Designing a nanobody against an archaeal thioredoxin

The starting design is a nanobody that sits against the helices and loops of an archaeal thioredoxin, using its framework as well as its CDR2 and CDR3 loops. Every structure and outcome here is computed rather than measured.

Target sequence: MIKLTKRNFEQVVENSQKPVVVIFAGEWCPDCNAIYPYFQHLEETYGEEITFARAHVTKEKEFWPRKFDFQYIPTFIFFKDGTIWKKFRDEGDIERIEEVIKQVIDRE

Starting nanobody, numbered sequentially along the chain: EVQLVESGGGQVETGGSLRLSCQASGSDSSKYPFAWFRQRPGKEREFVATILAKSGSTTYGSSVKGRFTISRDNAKSTVYLQMNSLKPEDTAVYYCYAFRGGSKSWGQGTQVTVSS

Structure prediction before any mutation:
């Protein structure tokens, strides 16, 4: 899974020929830690059709939350053609992320 | 909200096995993903295993993969952690964790001690 940084953001996200999904996560986030291996398994299944990346969010570095207007982690942002296609956060059923992956791949 | 109580901890020799249980109450636990975490002496709490609610998919931390198995019995509102081939470094307090969106619950923990 690609580690997303300010330096590679343009290449990974804006210049991508495929949809991109980014997990925004941090340390000492039990939900992030519990779901990350599931997200890695999703990459094994869908990685040829969608690019998977992760971005680290710390309390002192608010770059990603300010840039993409989110307050909670984990947050998932789907990009298509370099722009935000959907923001997804855990709203009671984290497994719905696979449905969203299928939608972005199928040009929904 | 779901309430969690772990049991099954204890002392066991290296190479032995234990099965931990996590009994859930207070809400329909079949809708929750569950995870096990552990806290080794002097260390931060670390991820052990997850089981998802809908698919039943399981995932494991690298240090326990192949030795530990997470499972659930929704009829009994219980999540299990089968621990085989135990090593002294598996000595820790093991915590059950239930999470679903903004609803999160920790158990009180159960001590596992693996002797040489």
């Amino acid at each position: 899974m690609i580690k997303l940084t300010k330096r590679n953001f343009e290449q990974v996200v804006e210049n991508s020929q495929k949809p991109v999904v980014v997990i925004f996560a941090g340390e000492w986030c039990p939900d992030c830690n519990a779901i990350y291996p599931y997200f890695q398994h999703l990459e094994e299944t869908y990685g040829e059709e969608i690019t998977f990346a992760r971005a680290h969010v710390t309390k002192e570095k608010e770059f990603w939350p300010r840039k993409f207007d989110f307050q909670y982690i984990p947050t998932f942002i789907f990009f298509k053609d370099g722009t935000i296609w959907k923001k997804f956060r855990d709203e009671g059923d984290i497994e719905r992320i696979e449905e969203v992956i299928k939608q972005v791949i199928d040009r929904e | 909200e779901v309430q969690l109580v772990e049991s099954g901890g204890g002392q066991v020799e290296t190479g032995g096995s234990l099965r931990l249980s996590c009994q859930a109450s207070g809400s329909d636990s079949s809708k929750y993903p569950f995870a096990w975490f552990r806290q080794r002496p002097g260390k931060e709490r670390e991820f052990v295993a997850t089981i998802l609610a809908k698919s039943g998919s399981t995932t494991y931390g690298s240090s326990v993969k192949g030795r530990f198995t997470i499972s659930r019995d929704n009829a009994k509102s219980t999540v299990y952690l089968q621990m085989n081939s135990l090593k002294p470094e598996d000595t820790a307090v093991y915590y059950c964790y239930a999470f679903r969106g903004g609803s999160k619950s920790w158990g009180q923990g159960t001590q596992v001690t693996v002797s040489s």

The binder's Phe37, Phe47, Tyr97, Phe99 and Trp106 cover a target patch formed by Pro30, Asn33, Ala34 and Pro37. Beside it, target Asp31 takes a hydrogen bond from binder Tyr97 and a salt bridge from binder Lys104, while CDR2 gathers around target Glu95. Each design makes replacements in the incumbent, the best nanobody so far.

1. Problem: What does T50L/A53H do? Solution: The modelled interface holds about level, and the incumbent stays. Leu50 gives up threonine's hydrogen bond to the backbone of target Ala34 and only grazes the surface. His53 keeps the backbone bond to target Glu95 and adds a hydrogen bond to target Asp93. Gain and loss may cancel.

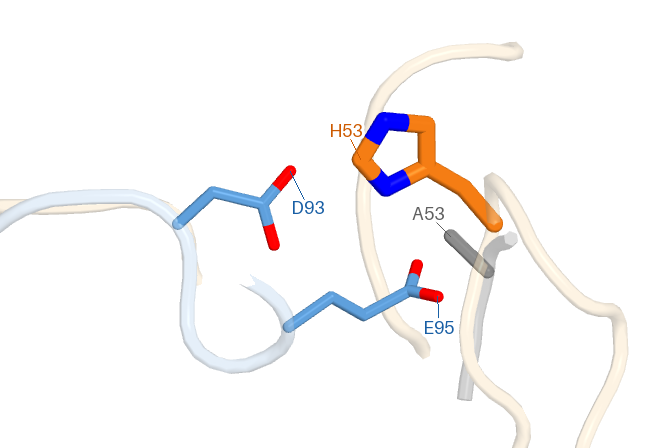
A53H beside target Asp93 and Glu95, with the old side chain gray, the new one orange and target residues blue. Throughout, dashed lines are the polar contacts of just the one model drawn; the description keeps to bonds found in a majority of the models.

2. Problem: How does L52W fare? Solution: It is inferior by the score and is dropped. Leu52 rests against target Tyr38 and Glu95, whereas tryptophan lies against target Ile35 and Ile94. Some packing appears elsewhere, but binder Ala53 loses its backbone bond to Glu95, suggesting that the bulky ring unsettles CDR2.

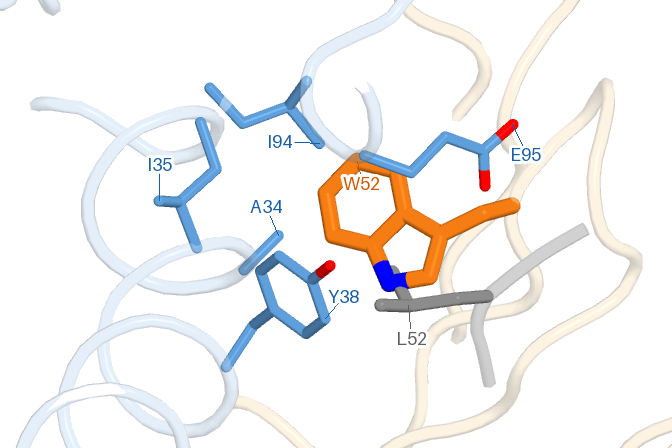
L52W with target Ile35, Tyr38, Ile94 and Glu95.

3. Problem: What follows from T59R/G101R? Solution: The score is much the same, so neither replacement is kept. Arg59 extends threonine's contact with target Pro37 to Tyr38 and His41. Arg101, replacing a glycine that skimmed the target, meets the like charge of target Arg89, and binder Thr50 and Ala53 lose hydrogen bonds. These costs plausibly offset the added packing.

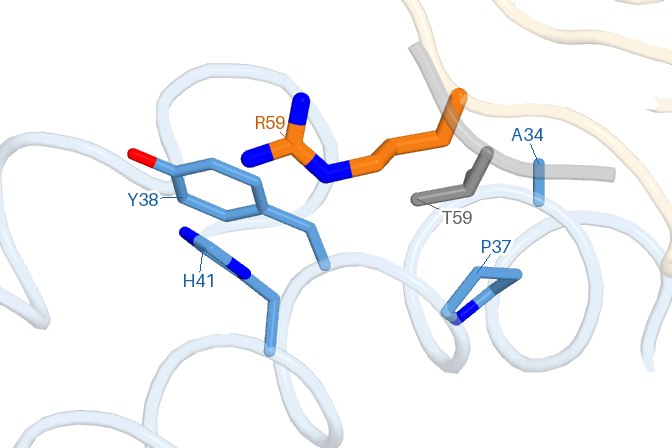
T59R with target Pro37, Tyr38 and His41.

4. Problem: Where does K54R/G102S lead? Solution: The modelled interface improves, and this design becomes the incumbent. Arg54 retains lysine's contacts with target Glu95 and adds salt bridges to target Asp93 and Glu99, its broad guanidinium group suiting the cluster of acids. Position 102 makes no lasting contact before or after. Arginine is the likelier cause, though the pair is not separated.

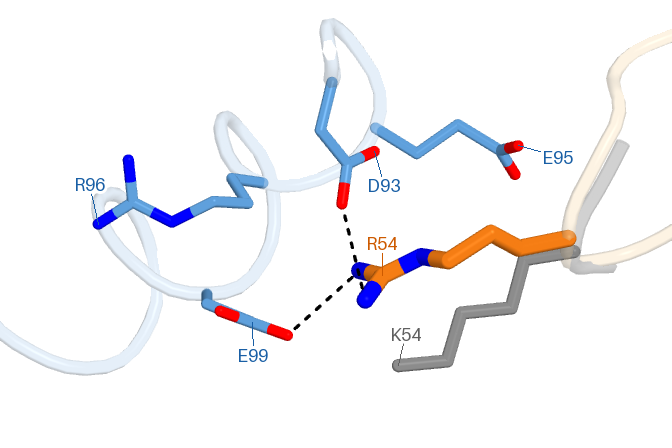
K54R with target Asp93, Glu95, Arg96 and Glu99.

5. Problem: How does A53E/T59I compare? Solution: It is far inferior by the score and is discarded. Ala53 only brushed target Glu95, while Glu53 brings a negative charge close to target Asp93. Ile59 lies against target Pro37 and Tyr38 as threonine did. Repulsion is a reasonable explanation, but a cost from isoleucine cannot be excluded.

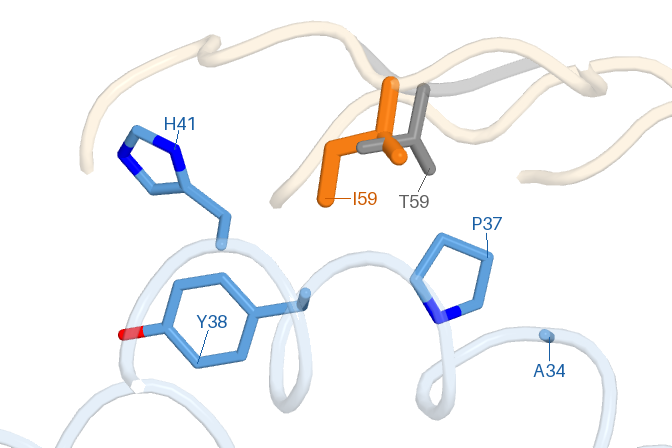
T59I with target Ala34, Pro37, Tyr38 and His41.

6. Problem: What happens with G101H? Solution: The modelled interface deteriorates sharply, so glycine stays. Gly101 lightly touches target Asp31, Asp90 and Gly92, but the histidine variant cannot be placed reliably. CDR3 may need glycine's flexibility here, although arginine was tolerated in design 3, so size alone is an unlikely explanation.

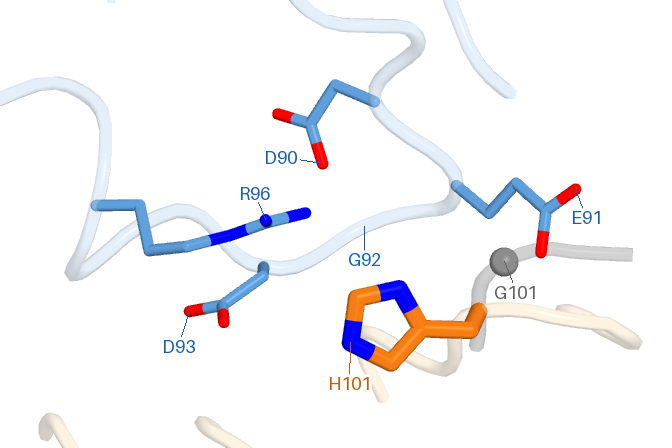
G101H with target Asp90, Glu91, Gly92 and Asp93.

7. Problem: What is the effect of S57G? Solution: The design is superior by the score and takes over as incumbent. Neither serine nor glycine at this CDR2 position holds a contact with the target, so the contacts do not explain the gain. Glycine may let the loop adopt a more comfortable shape.

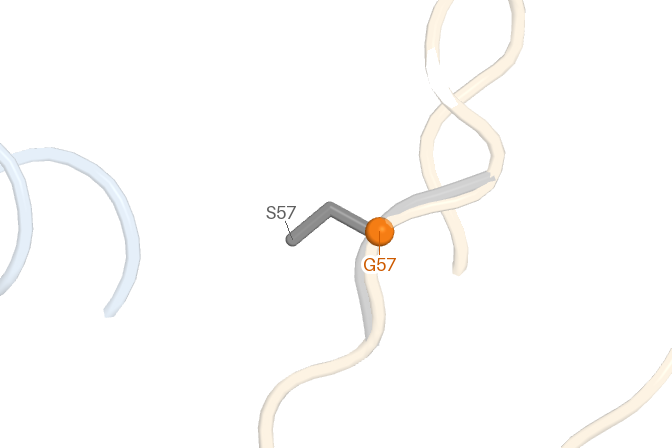
S57G, with no target residue near enough to draw.

8. Problem: How does R54N fare? Solution: The modelled interface deteriorates, and arginine is retained. Asn54 preserves the backbone bond and packing with target Glu95, but offers only a hydrogen bond to target Asp93 in place of salt bridges to Asp93 and Glu99. This lone replacement suggests that reach and positive charge matter here.

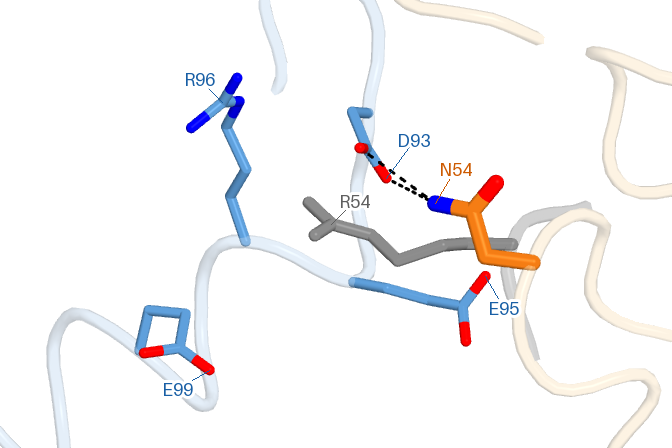
R54N with target Asp93, Glu95, Arg96 and Glu99.

9. Problem: What does Y97I do? Solution: By the score it roughly ties with the incumbent, which stays. Tyr97 lies against target Pro30 and Asp31 and hydrogen-bonds to the latter, whereas Ile97 has no consistent contact. The nanobody also sits differently, so the tie does not show that tyrosine is dispensable in the original arrangement.

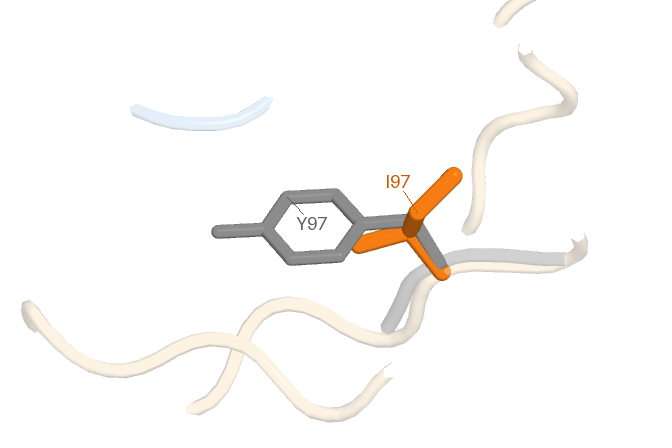
Y97I, with the old binder laid onto the new pose and no target residue near enough to draw.

10. Problem: What comes of P33N? Solution: The modelled interface improves, making this the new incumbent. The binder's Pro33, in CDR1, just grazes target Ile94, and asparagine grazes both that residue and target Asp90. Such faint contacts explain little. Release from proline's backbone constraint is one possible reason.

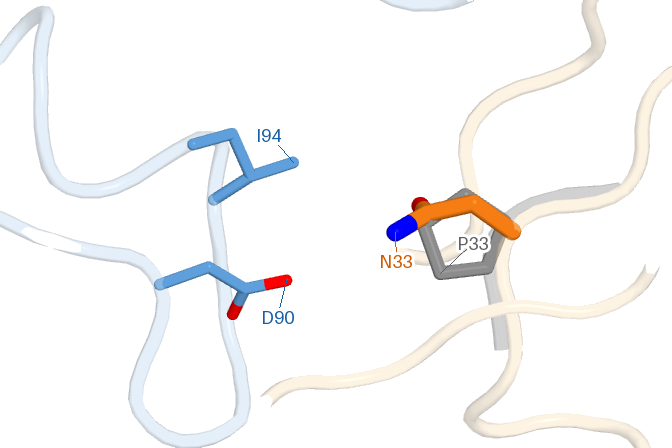
P33N with target Asp90 and Ile94.

11. Problem: How does R54Y/F99D compare? Solution: It is far inferior by the score and is set aside. Its placement is too uncertain for contacts to be read. Tyrosine removes the charge that paired with target Asp93 and Glu99, while aspartate puts an acid where Phe99 covered target Asp31, Ala34 and Ile35. Either could be responsible.

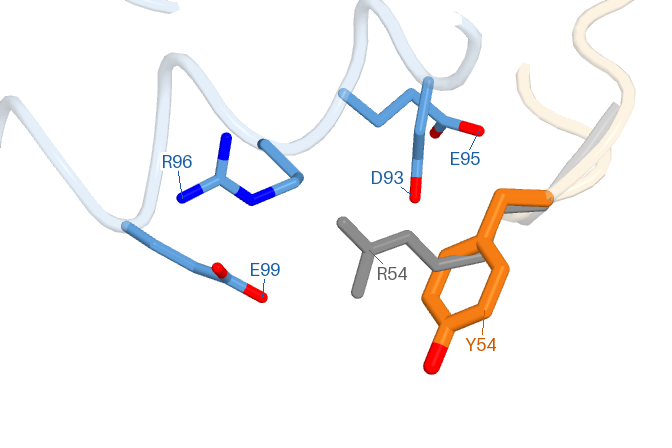
R54Y laid onto the earlier design's pose, with target Asp93, Glu95, Arg96 and Glu99.

12. Problem: Where does T59L/F99L lead? Solution: The modelled interface deteriorates greatly, and the incumbent stands. Leu59 adds target Tyr38 to the existing Pro37 contact. Leu99 keeps target Asp31 but loses Ala34 and Ile35, and binder Arg100 loses its hydrogen bond to the backbone of target Gly92. The phenyl ring may help seat CDR3, though its role is not isolated.

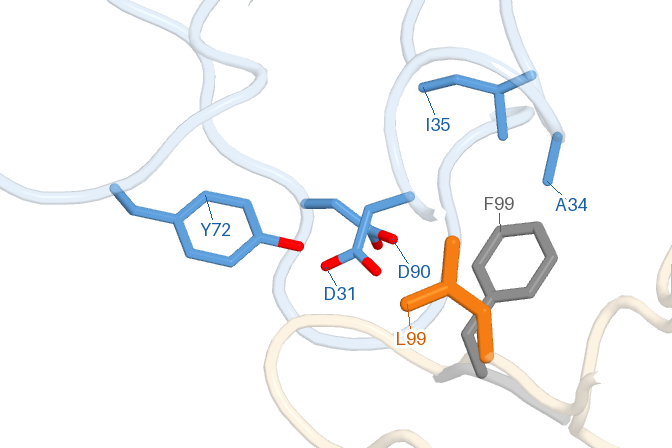
F99L with target Asp31, Ala34 and Ile35.

13. Problem: What follows from T50Q/K104T? Solution: The result is much inferior by the score and is not kept. Gln50 loses threonine's packing and hydrogen bond at target Ala34, and the short, neutral Thr104 cannot reproduce lysine's salt bridge to target Asp31. Binder Phe37 and Phe47 also shed contacts, so the disturbance appears to spread into the framework.

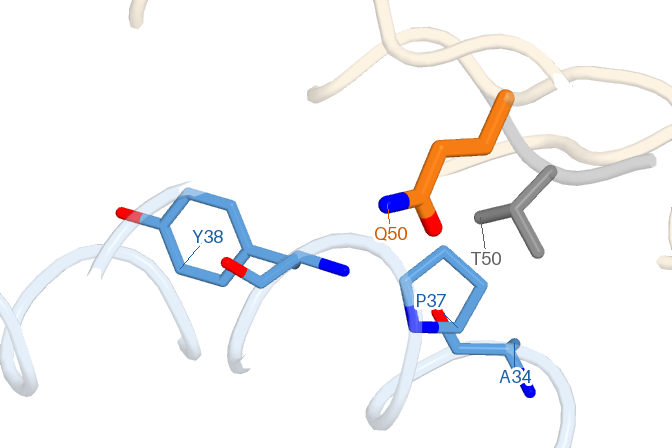
T50Q with target Ala34, Pro37 and Tyr38.

14. Problem: What happens with R54K/R100Y? Solution: The modelled interface deteriorates, so both arginines stay. Lys54 still pairs with target Glu99 but no longer with Asp93. Tyr100 rests on target Gly92 without arginine's hydrogen bond, and binder Gly101 loses its backbone bond to target Asp90. Polar losses in either loop could account for the decline.

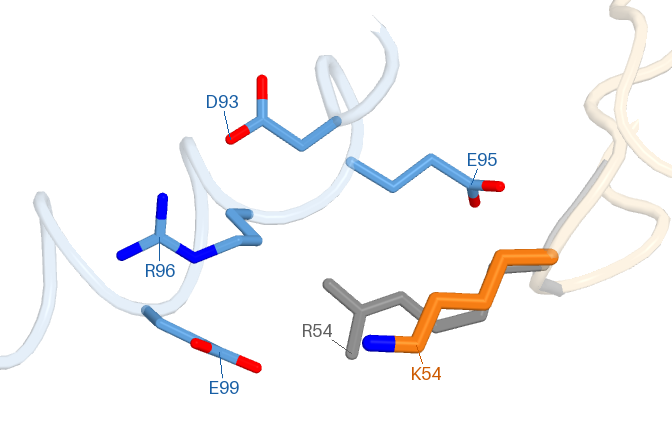
R54K with target Asp93, Glu95, Arg96 and Glu99.

15. Problem: What is the effect of Y97N? Solution: Far inferior by the score, this design is dropped. No dependable pose emerges, but asparagine is probably too short to match tyrosine's contacts with target Pro30 and Asp31. Isoleucine lost those contacts too, yet its variant found another arrangement with a comparable score.

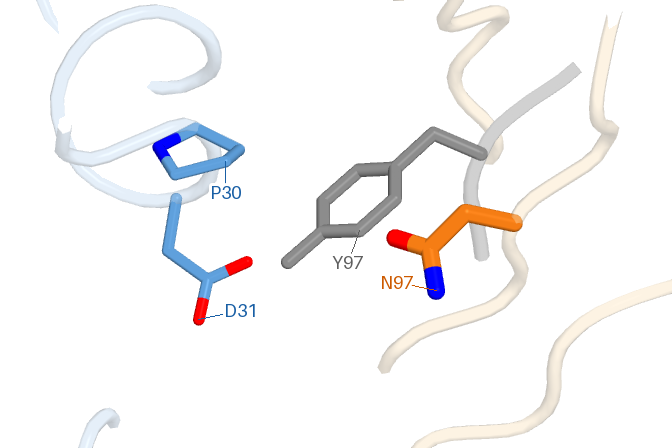
Y97N with target Pro30 and Asp31.

16. Problem: How does R100E fare? Solution: The modelled interface deteriorates steeply, leaving the incumbent in place. Glu100 still touches target Gly92 but cannot donate arginine's hydrogen bond to its backbone. It also brings negative charge toward a target loop carrying Asp90, Glu91 and Asp93, which probably adds to the penalty.

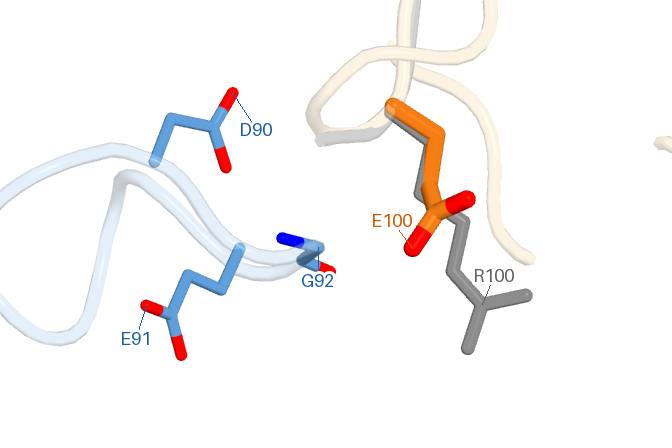
R100E with target Asp90, Glu91 and Gly92.

17. Problem: What does Y97F/R100L do? Solution: It is greatly inferior by the score and is discarded. Phe97 still lies against target Pro30 and Asp31, and Leu100 against target Gly92, but the hydrogen bonds from both positions vanish. Binder Phe47 also loses contact with target Asn33. Packing alone seems insufficient, though the cost cannot be assigned to either replacement.

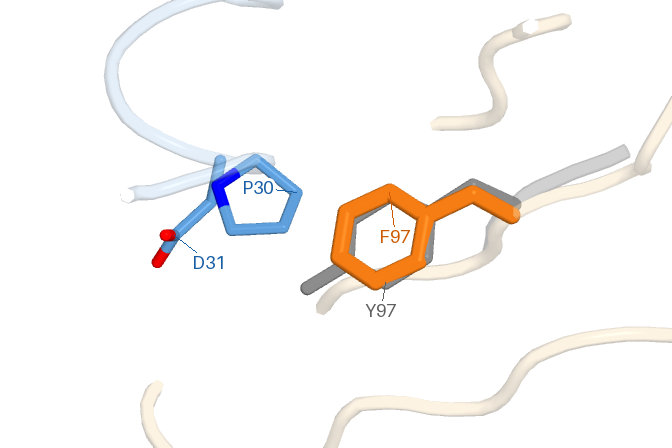
Y97F with target Pro30 and Asp31.

The best design overall is design 10, which carries P33N/K54R/S57G/G102S. It is far superior to the start by the score, and its interface is predicted with confidence.

Final sequence: EVQLVESGGGQVETGGSLRLSCQASGSDSSKYNFAWFRQRPGKEREFVATILARSGGTTYGSSVKGRFTISRDNAKSTVYLQMNSLKPEDTAVYYCYAFRGSSKSWGQGTQVTVSS

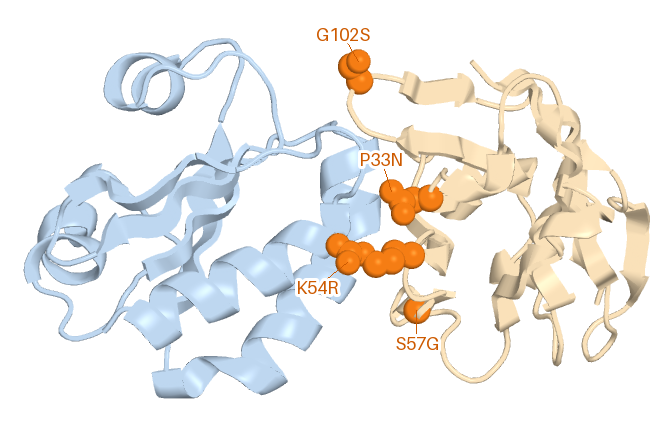
The whole final complex, with the target pale blue, the binder pale orange and the side chains that differ from the start as orange spheres.

The predictions favor a binder that covers the target's Pro30 to Pro37 stretch with aromatic side chains, here Phe37, Phe47, Tyr97, Phe99 and Trp106. Alongside them, the small, polar Thr50 bonds to the backbone of target Ala34, and leucine suits binder position 52 better than tryptophan.

Around that core, they favor positive charges and hydrogen-bond donors facing the target's acidic surface. Binder Arg54 spans target Asp93 and Glu99, Ser55 holds target Glu95, Arg100 reaches the backbone of target Gly92, and Tyr97 and Lys104 share target Asp31. They also prefer Asn33, Gly57 and Gly101 in the binder, for reasons the contacts leave open. They weigh against acids at binder positions 53, 99 and 100, a smaller side chain at 99, and trading hydrogen bonds for packing alone, although much of that evidence comes from paired replacements.